# Changing a minibinder against a CinA C-terminal domain

The surface covered by this binder included an exposed strand of the target, the loop leading into it, and neighboring helices. The target was a CinA C-terminal domain-containing protein from Zetaproteobacteria, and the binder was an 89-residue minibinder. No binding measurements lie behind this account; every structure and outcome was computed.

Target sequence: MRQAETLLSKLRSKSWQLRCVESCTAGGLSAAFGAVSGASDVLDRSWVTYSNQAKIEEVSVDEDLLKAFGAVSAEVVIAMANGAVVGAEHNTVAISISGIAGPGGGSSDKPVGTVFMGFKFPQQAAFAEHYLFTGSRTEIQEKAINQAIKSVLSFAFD

Starting binder sequence: DDEIDELVEEIFELLEQLEDLTEDDDKYSSKEFKKLFRKLLSAVGELEDASGNSDPSDPAPFALSHNPDGDKVDLYVSADALKALKKAQ

The predicted pose of the binder on its target:
């Protein structure tokens, strides 16, 4: 059973909407949802904010957070998720992802495979998760996508 | 103002409970952790609404750090977030 299909079904049962804000997954999360028949009932919109300027302009991430913490950080993915629900109905879930899929771009503090995910659920403060995934660039992206879906299922519905 | 004080008290109590749960390996339960964490997020959300301060960049950022080899998570709450909660009282 695909977890994307399960999540969309649970969101639909609550009349909740979904928005995605992606950086390193480059639209792969939104595509996983879009592959499910009937996704348009739940998946409202997505952004691929691949640059810092896109995060600022599209989802209102404070530039000072980017300067202080970098795009791959708990602070920035929380800001991305909160920015995604500005002006939205109270029944909107947001997922944000920012990370280092590699093979380059890592550091000792944030090695390749470092991925932060932000989650905003109705009537709750946003929070972040931090993972260190292993594998090739595409494996890290796939693991991040699958884990983001699993995390919403776990923290919103379990 | 009484509502704000009650919410801040609840938030600190929940943070203490979450810390205690994660420190005792024999008592850690991912289901109980998630239940308490969900209550924490709800209380912070209510505090933001009640205070009229809904700037998401100001509230305490909460992060769960996952060790690839472990079942448990570490809860991180920034020092700036703790200061903001204390000021709300």
């Amino acid at each position: 059973m695909r977890q994307a299909e399960t999540l969309l079904s649970k969101l639909r049962s609550k009349s909740w909407q979904l928005r995605c804000v992606e950086s390193c997954t480059a639209g792969g999360l939104s595509a996983a949802f879009g592959a499910v028949s009937g996704a348009s009932d739940v998946l409202d919109r997505s952004w691929v904010t691949y640059s810092n300027q896109a995060k600022i302009e599209e989802v209102s991430v404070d530039e000072d957070l980017l300067k202080a913490f970098g795009a791959v950080s708990a602070e920035v993915v929380i800001a991305m998720a909160n920015g995604a629900v500005v002006g939205a109905e109270h029944n909107t879930v947001a997922i944000s992802i920012s990370g280092i899929a590699g093979p380059g771009g890592g550091s000792s503090d944030k090695p390749v495979g470092t991925v932060f995910m932000g989650f905003k659920f109705p009537q709750q403060a946003a929070f972040a998760e931090h993972y260190l995934f292993t594998g090739s660039r595409t494996e890290i992206q796939e693991k991040a996508i699958n884990q983001a879906i699993k995390s919403v299922l776990s923290f919103a519905f379990d | 103002d009484d509502e704000i004080d009650e919410l801040v008290e609840e938030i600190f109590e929940l943070l203490e409970q979450l810390e205690d749960l994660t420190e005792d390996d024999d008592k850690y339960s991912s289901k109980e952790f998630k239940k308490l964490f969900r209550k924490l997020l709800s209380a912070v959300g209510e505090l933001e609404d009640a205070s009229g301060n809904s700037d998401p960049s100001d509230p305490a950022p909460f992060a769960l750090s996952h060790n690839p080899d472990g079942d448990k998570v570490d809860l991180y709450v920034s020092a700036d977030a703790l200061k903001a909660l204390k000021k709300a009282q």

At the start, the binder's second helix lay against target Q124, A125, F127 and F155. Its first strand, including F62, L64 and H66, paired with the target strand through backbone hydrogen bonds to A128 and H130. Each variant was compared with the parent sequence, meaning the best design up to that point.

## G45A/S57N

Introducing G45A/S57N into the binder raised its predicted affinity. In the second helix, G45 had only grazed target A125, whereas alanine's methyl group rested on target Q124. In the following loop, S57 had brushed target L65, and the longer asparagine settled against target D62. Binder S65 lost its hydrogen bond to target H130. Either new contact might have helped, and both changes entered the parent sequence.

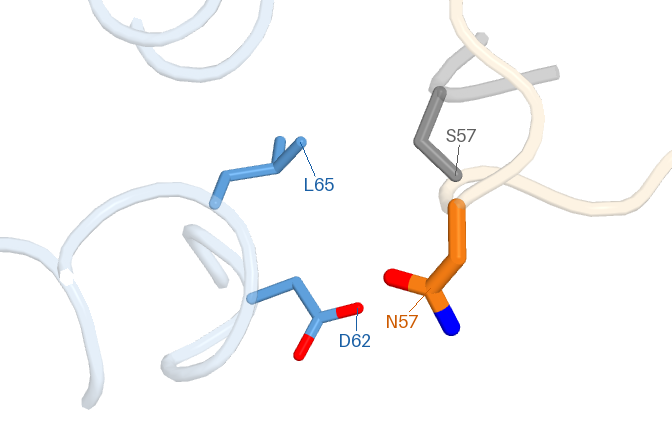
S57N beside target D62 and L65, with the old side chain gray, the new one orange and target residues blue. Only one of the repeated predictions is pictured each time, with dashes for its possible hydrogen bonds; the text goes by what most predictions agree on, which may be fewer bonds.

## S78D

Under S78D, predicted affinity hardly moved. The loop serine had made no lasting contact, and aspartate placed a negative charge near target E75. Any repulsion was apparently minor, and the change was not kept.

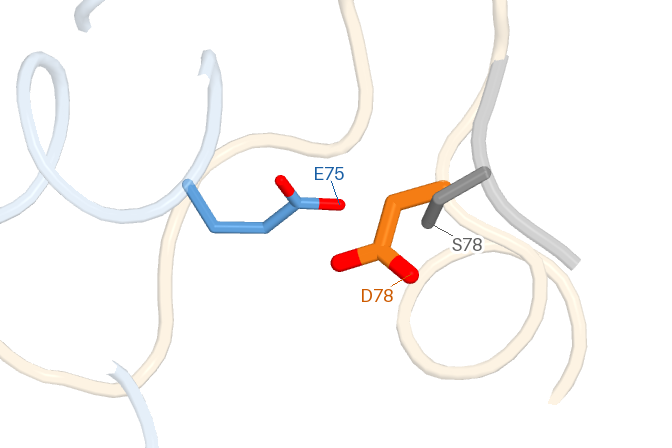
S78D near target E75.

## R38Y/L64S

R38Y/L64S seemed to hurt predicted binding badly. Helical R38 had hydrogen-bonded to the target backbone at F155 and D158; tyrosine leaned on target Q124 instead. Binder L64 had covered target F127, E129 and F155, while serine kept neither that packing nor the backbone pairing. The binder shifted, losing its hold on target A128. Removing a hydrophobic strand anchor was a plausible cause, though it was not tested alone. Both changes were dropped.

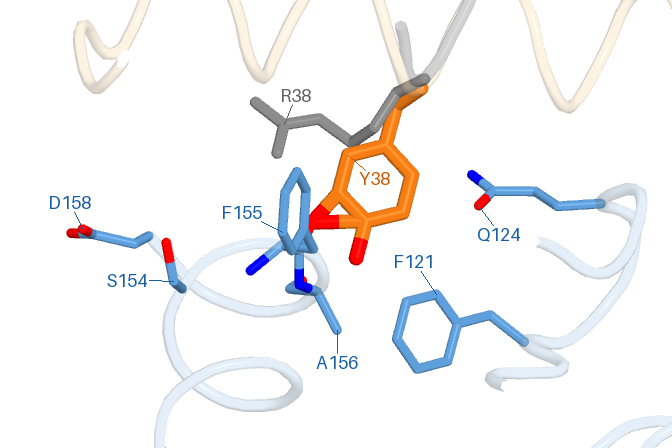
R38Y with target F121, Q124, S154, F155, A156 and D158.

## S65H

The S65H variant's predicted affinity was about the same as the parent's. This strand serine had only skimmed target H130, whereas histidine packed against it and formed a hydrogen bond. The added contact brought no clear gain, so serine stayed.

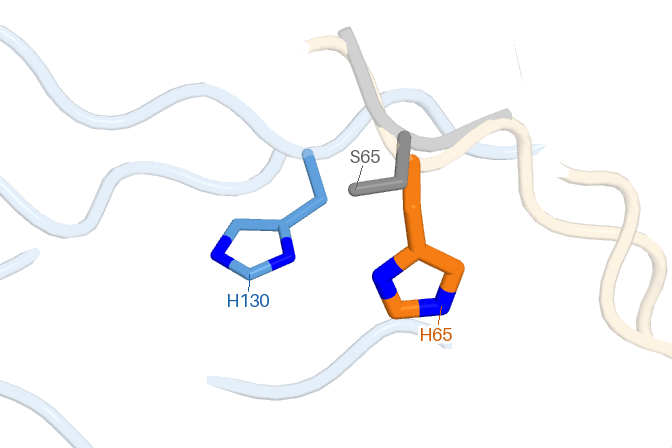
S65H next to target H130.

## L41F/A63L

With L41F/A63L, the binder was predicted to bind far worse. Helical L41 had nestled against target Q124, A125 and F127, and strand residue A63 against target A128. Both replacements were bulkier and may have crowded the interface, but the variant could not be placed reliably on the target, leaving no new contacts to interpret. It was discarded.

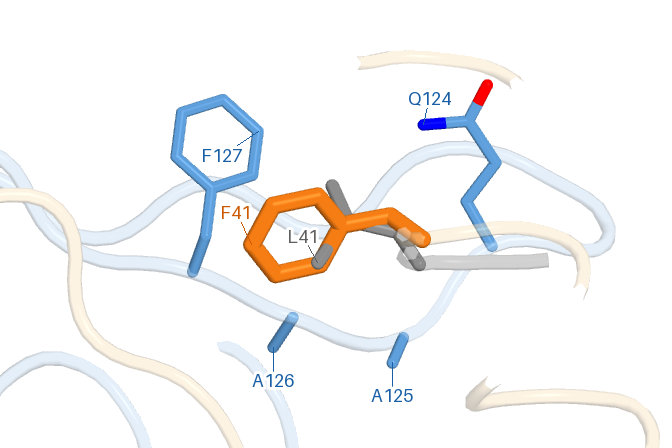
L41F with target Q124, A125, A126 and F127.

## A63L/L64N

Introducing A63L/L64N lowered predicted affinity. Neither new residue held a steady contact, so the packing and backbone bonds at these strand positions disappeared. The binder slid into a different pose, with its D71 reaching target L132 and F133. Extra bulk at 63, a polar group at 64, or both may have disrupted strand pairing. Neither change was retained.

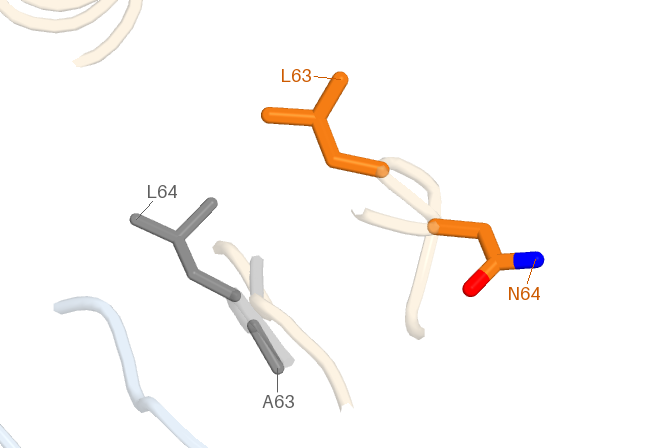
A63L/L64N with the old binder laid onto the new pose and no target residue near enough to draw.

## P61V

Under P61V, predicted affinity moved upward. Just before the binder's first strand, proline had made only glancing contact with target E75 and I78. Valine packed against both, its branched hydrocarbon probably fitting this helical surface more closely. V61 joined the parent sequence.

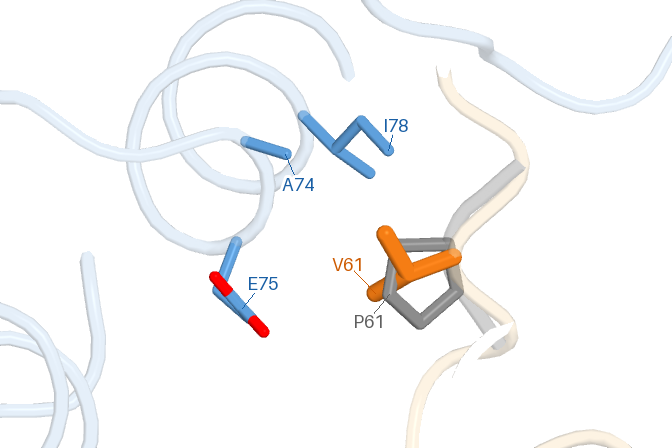
P61V against target A74, E75 and I78.

## F37E/H66N

F37E/H66N appeared to do heavy damage to predicted binding. Helical F37 had contacted target F127 and F155; glutamate kept only F155 and set a charge beside that nonpolar ring. Binder H66 had packed on and hydrogen-bonded to target E129 and Y131, but the shorter asparagine merely brushed target H130. The pose shifted, and helix and strand losses could not be separated. The parent sequence stood.

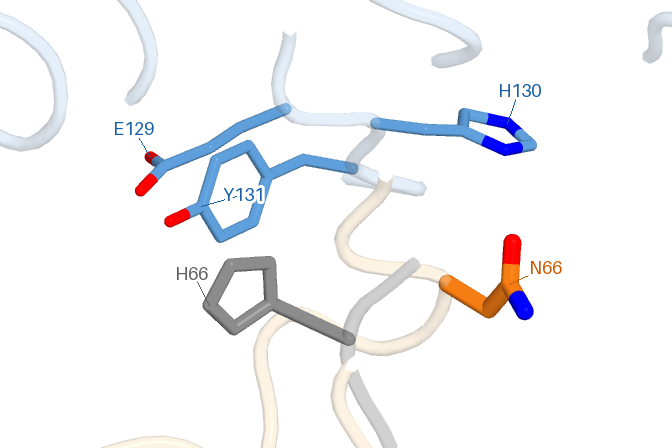
H66N with target E129, H130 and Y131.

## S54D

The S54D variant's predicted affinity was essentially maintained. Neither serine nor aspartate at this loop position touched the target consistently, which probably explained the indifference. The change was not adopted.

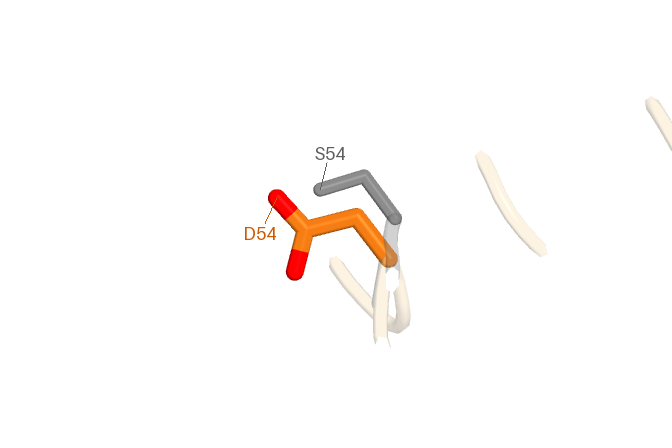
S54D, with no target residue close enough to be shown.

## L41N/V61K

The L41N/V61K variant was expected to bind worse. Asparagine at binder position 41 kept the contact with target Q124 and the backbone bond to A125, but lost packing on A125 and F127. Lysine at 61 left target E75, despite their opposite charges, and scarcely reached I78. Both changes gave up hydrophobic contact, and neither was kept.

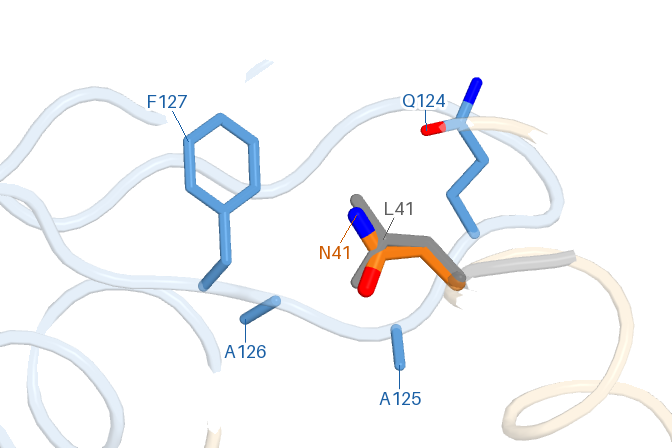
L41N beside target Q124, A125, A126 and F127.

## L41V/H66D

Introducing L41V/H66D reduced predicted affinity. The shorter valine still touched target Q124 and A125 but no longer F127. Aspartate lost all of histidine's steady contacts, perhaps repelled by target E129. The binder shifted and its strand came away from target A128, suggesting trouble at position 66 without isolating it. The variant was set aside.

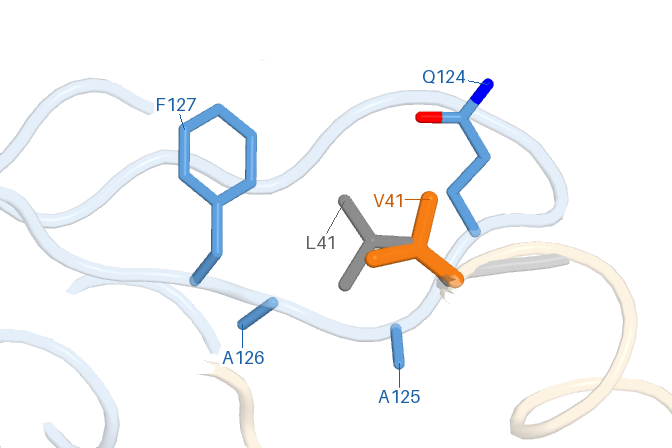
L41V with target Q124, A125, A126 and F127.

## R38W/L41F

Under R38W/L41F, predicted affinity fell steeply. Tryptophan exchanged arginine's hydrogen bonds for packing on target F121, Q124, F155 and A156. Phenylalanine kept all of leucine's partners, and binder S42 gained a hydrogen bond to target Q124. These contacts did not explain the loss, although large rings a helical turn apart might have been a strained fit. The parent sequence was unchanged.

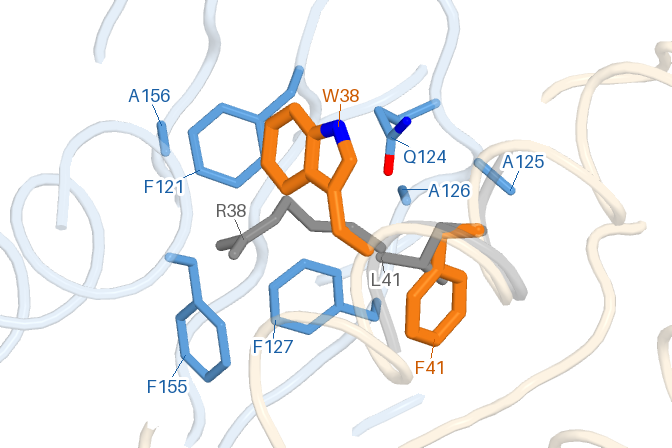
R38W/L41F among target F121, Q124, A125, F127, F155 and A156.

## R38W/L64Y

R38W/L64Y seemed to help predicted binding. Tryptophan again replaced arginine's bonds with broad packing on target F121, Q124, F155 and A156, this time beside binder L41. Tyrosine preserved leucine's packing and backbone pairing while adding a hydrogen bond to target E129.

Binder S42 gained hydrogen bonds to target Q124, and the backbone of binder P56 gained one to target N82. In exchange, binder H66 let go of target E129, and binder K34 lost a salt bridge to target D158. Both changes entered the parent sequence, their separate contributions unresolved by this comparison.

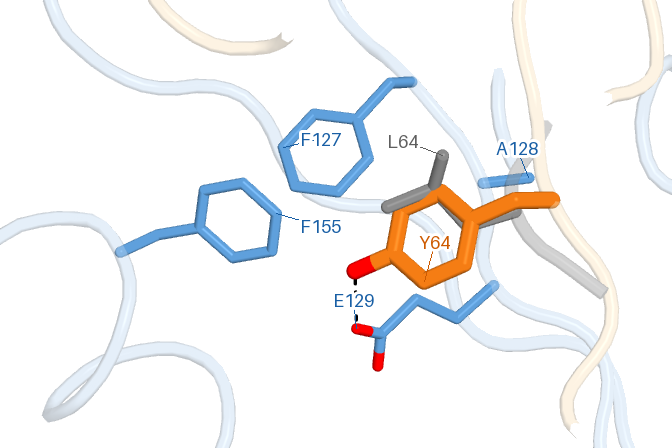
L64Y with target F127, A128, E129 and F155.

## L41R

The L41R variant's predicted affinity decreased sharply. Arginine still reached target Q124 and F127 but stopped packing on A125, while neighboring binder W38 lost target F121 and A156. A long, charged side chain here probably unsettled the tryptophan's fit. Leucine remained.

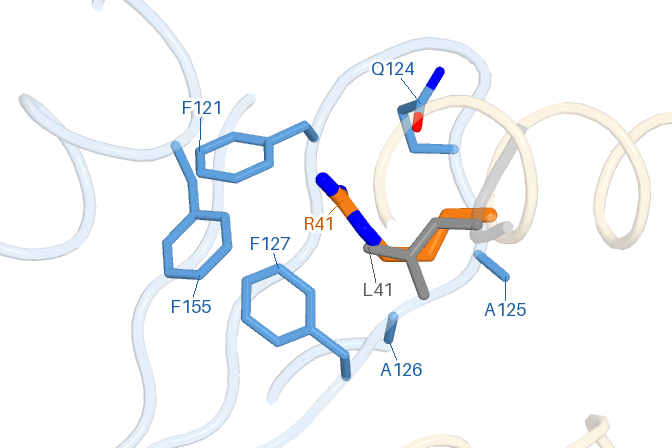
L41R near target F121, Q124, A125, F127 and F155.

## W38R

Restoring arginine through W38R gave a binder predicted to bind worse. Arginine touched target F155 and hydrogen-bonded to its backbone, but left F121, Q124 and A156 uncovered. Binder S42 also lost its bonds to target Q124. This single change showed that tryptophan contributed with Y64 present, probably by covering more nonpolar surface, and W38 was kept.

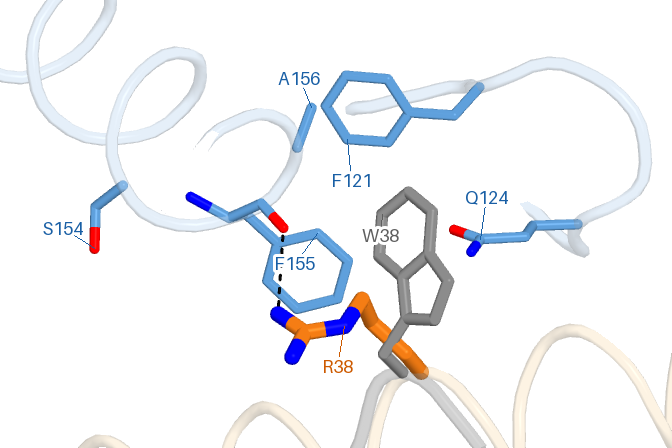
W38R with target F121, Q124, S154, F155 and A156.

## S65I

Introducing S65I greatly lowered predicted affinity. In this parent, binder S65 packed against and hydrogen-bonded to target H130. Isoleucine, whose side chain cannot hydrogen-bond, only grazed it, and binder Y64 lost its packing on target F127 and its bond to E129. Since histidine had been tolerated earlier, branching or lost polarity seemed likelier causes than size alone. Serine stayed.

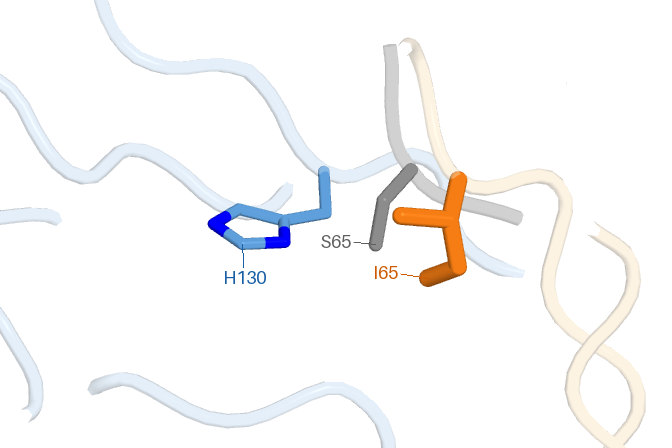
S65I beside target H130.

## L41A

Under L41A, predicted affinity stayed about level. Alanine kept the contact with target Q124 and the backbone bond to A125, but lost packing on A125 and F127; binder Y64 also left target F127. Leucine's extra reach was evidently dispensable in this parent, suggesting that the earlier L41N and L41V losses may have owed much to their accompanying changes. With no gain, L41 was retained.

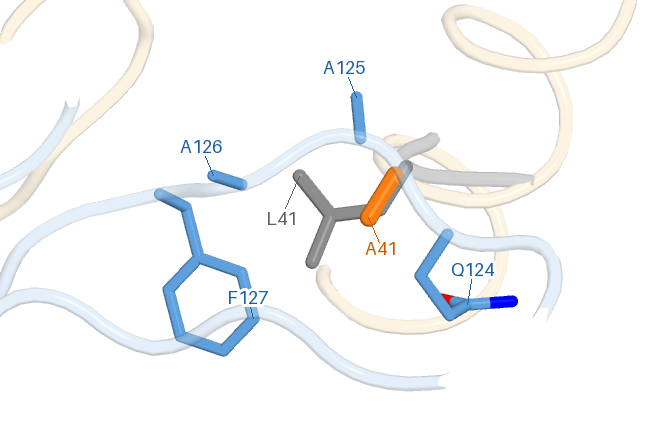
L41A with target Q124, A125, A126 and F127.

## The final design

The best design came from the R38W/L64Y variant and carried R38W/G45A/S57N/P61V/L64Y relative to the start. It was predicted to bind far better than the starting binder, with a confidently modelled interface.

Final binder sequence: DDEIDELVEEIFELLEQLEDLTEDDDKYSSKEFKKLFWKLLSAVAELEDASGNSDPNDPAVFAYSHNPDGDKVDLYVSADALKALKKAQ

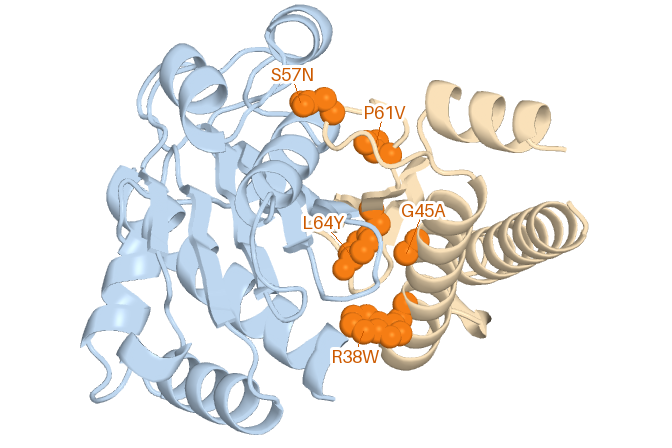
The whole final complex, with the target pale blue, the binder pale orange and side chains that differ from the start as orange spheres.

## What this target wants from a binder

The predictions favored a binder strand paired with target A128 and H130. Its best form had small A63, a large hydrophobic or aromatic residue at 64, polar S65, and H66 against target Y131. Variants with leucine at 63, serine or asparagine at 64, or asparagine or aspartate at 66 all fared worse, though always with another change present. Isoleucine at 65 was costly alone.

On the binder's helix, the predictions favored tryptophan over arginine at 38, covering target F121 and F155, with F37 against target F127 and F155. Position 41 accepted leucine or alanine; arginine was unfavorable there, as were both variants containing phenylalanine.

In the binder's loop, the predictions favored valine at 61 against target E75 and I78. A45 and N57 were favored as a pair, while added negative charge at binder positions 54 and 78 offered nothing.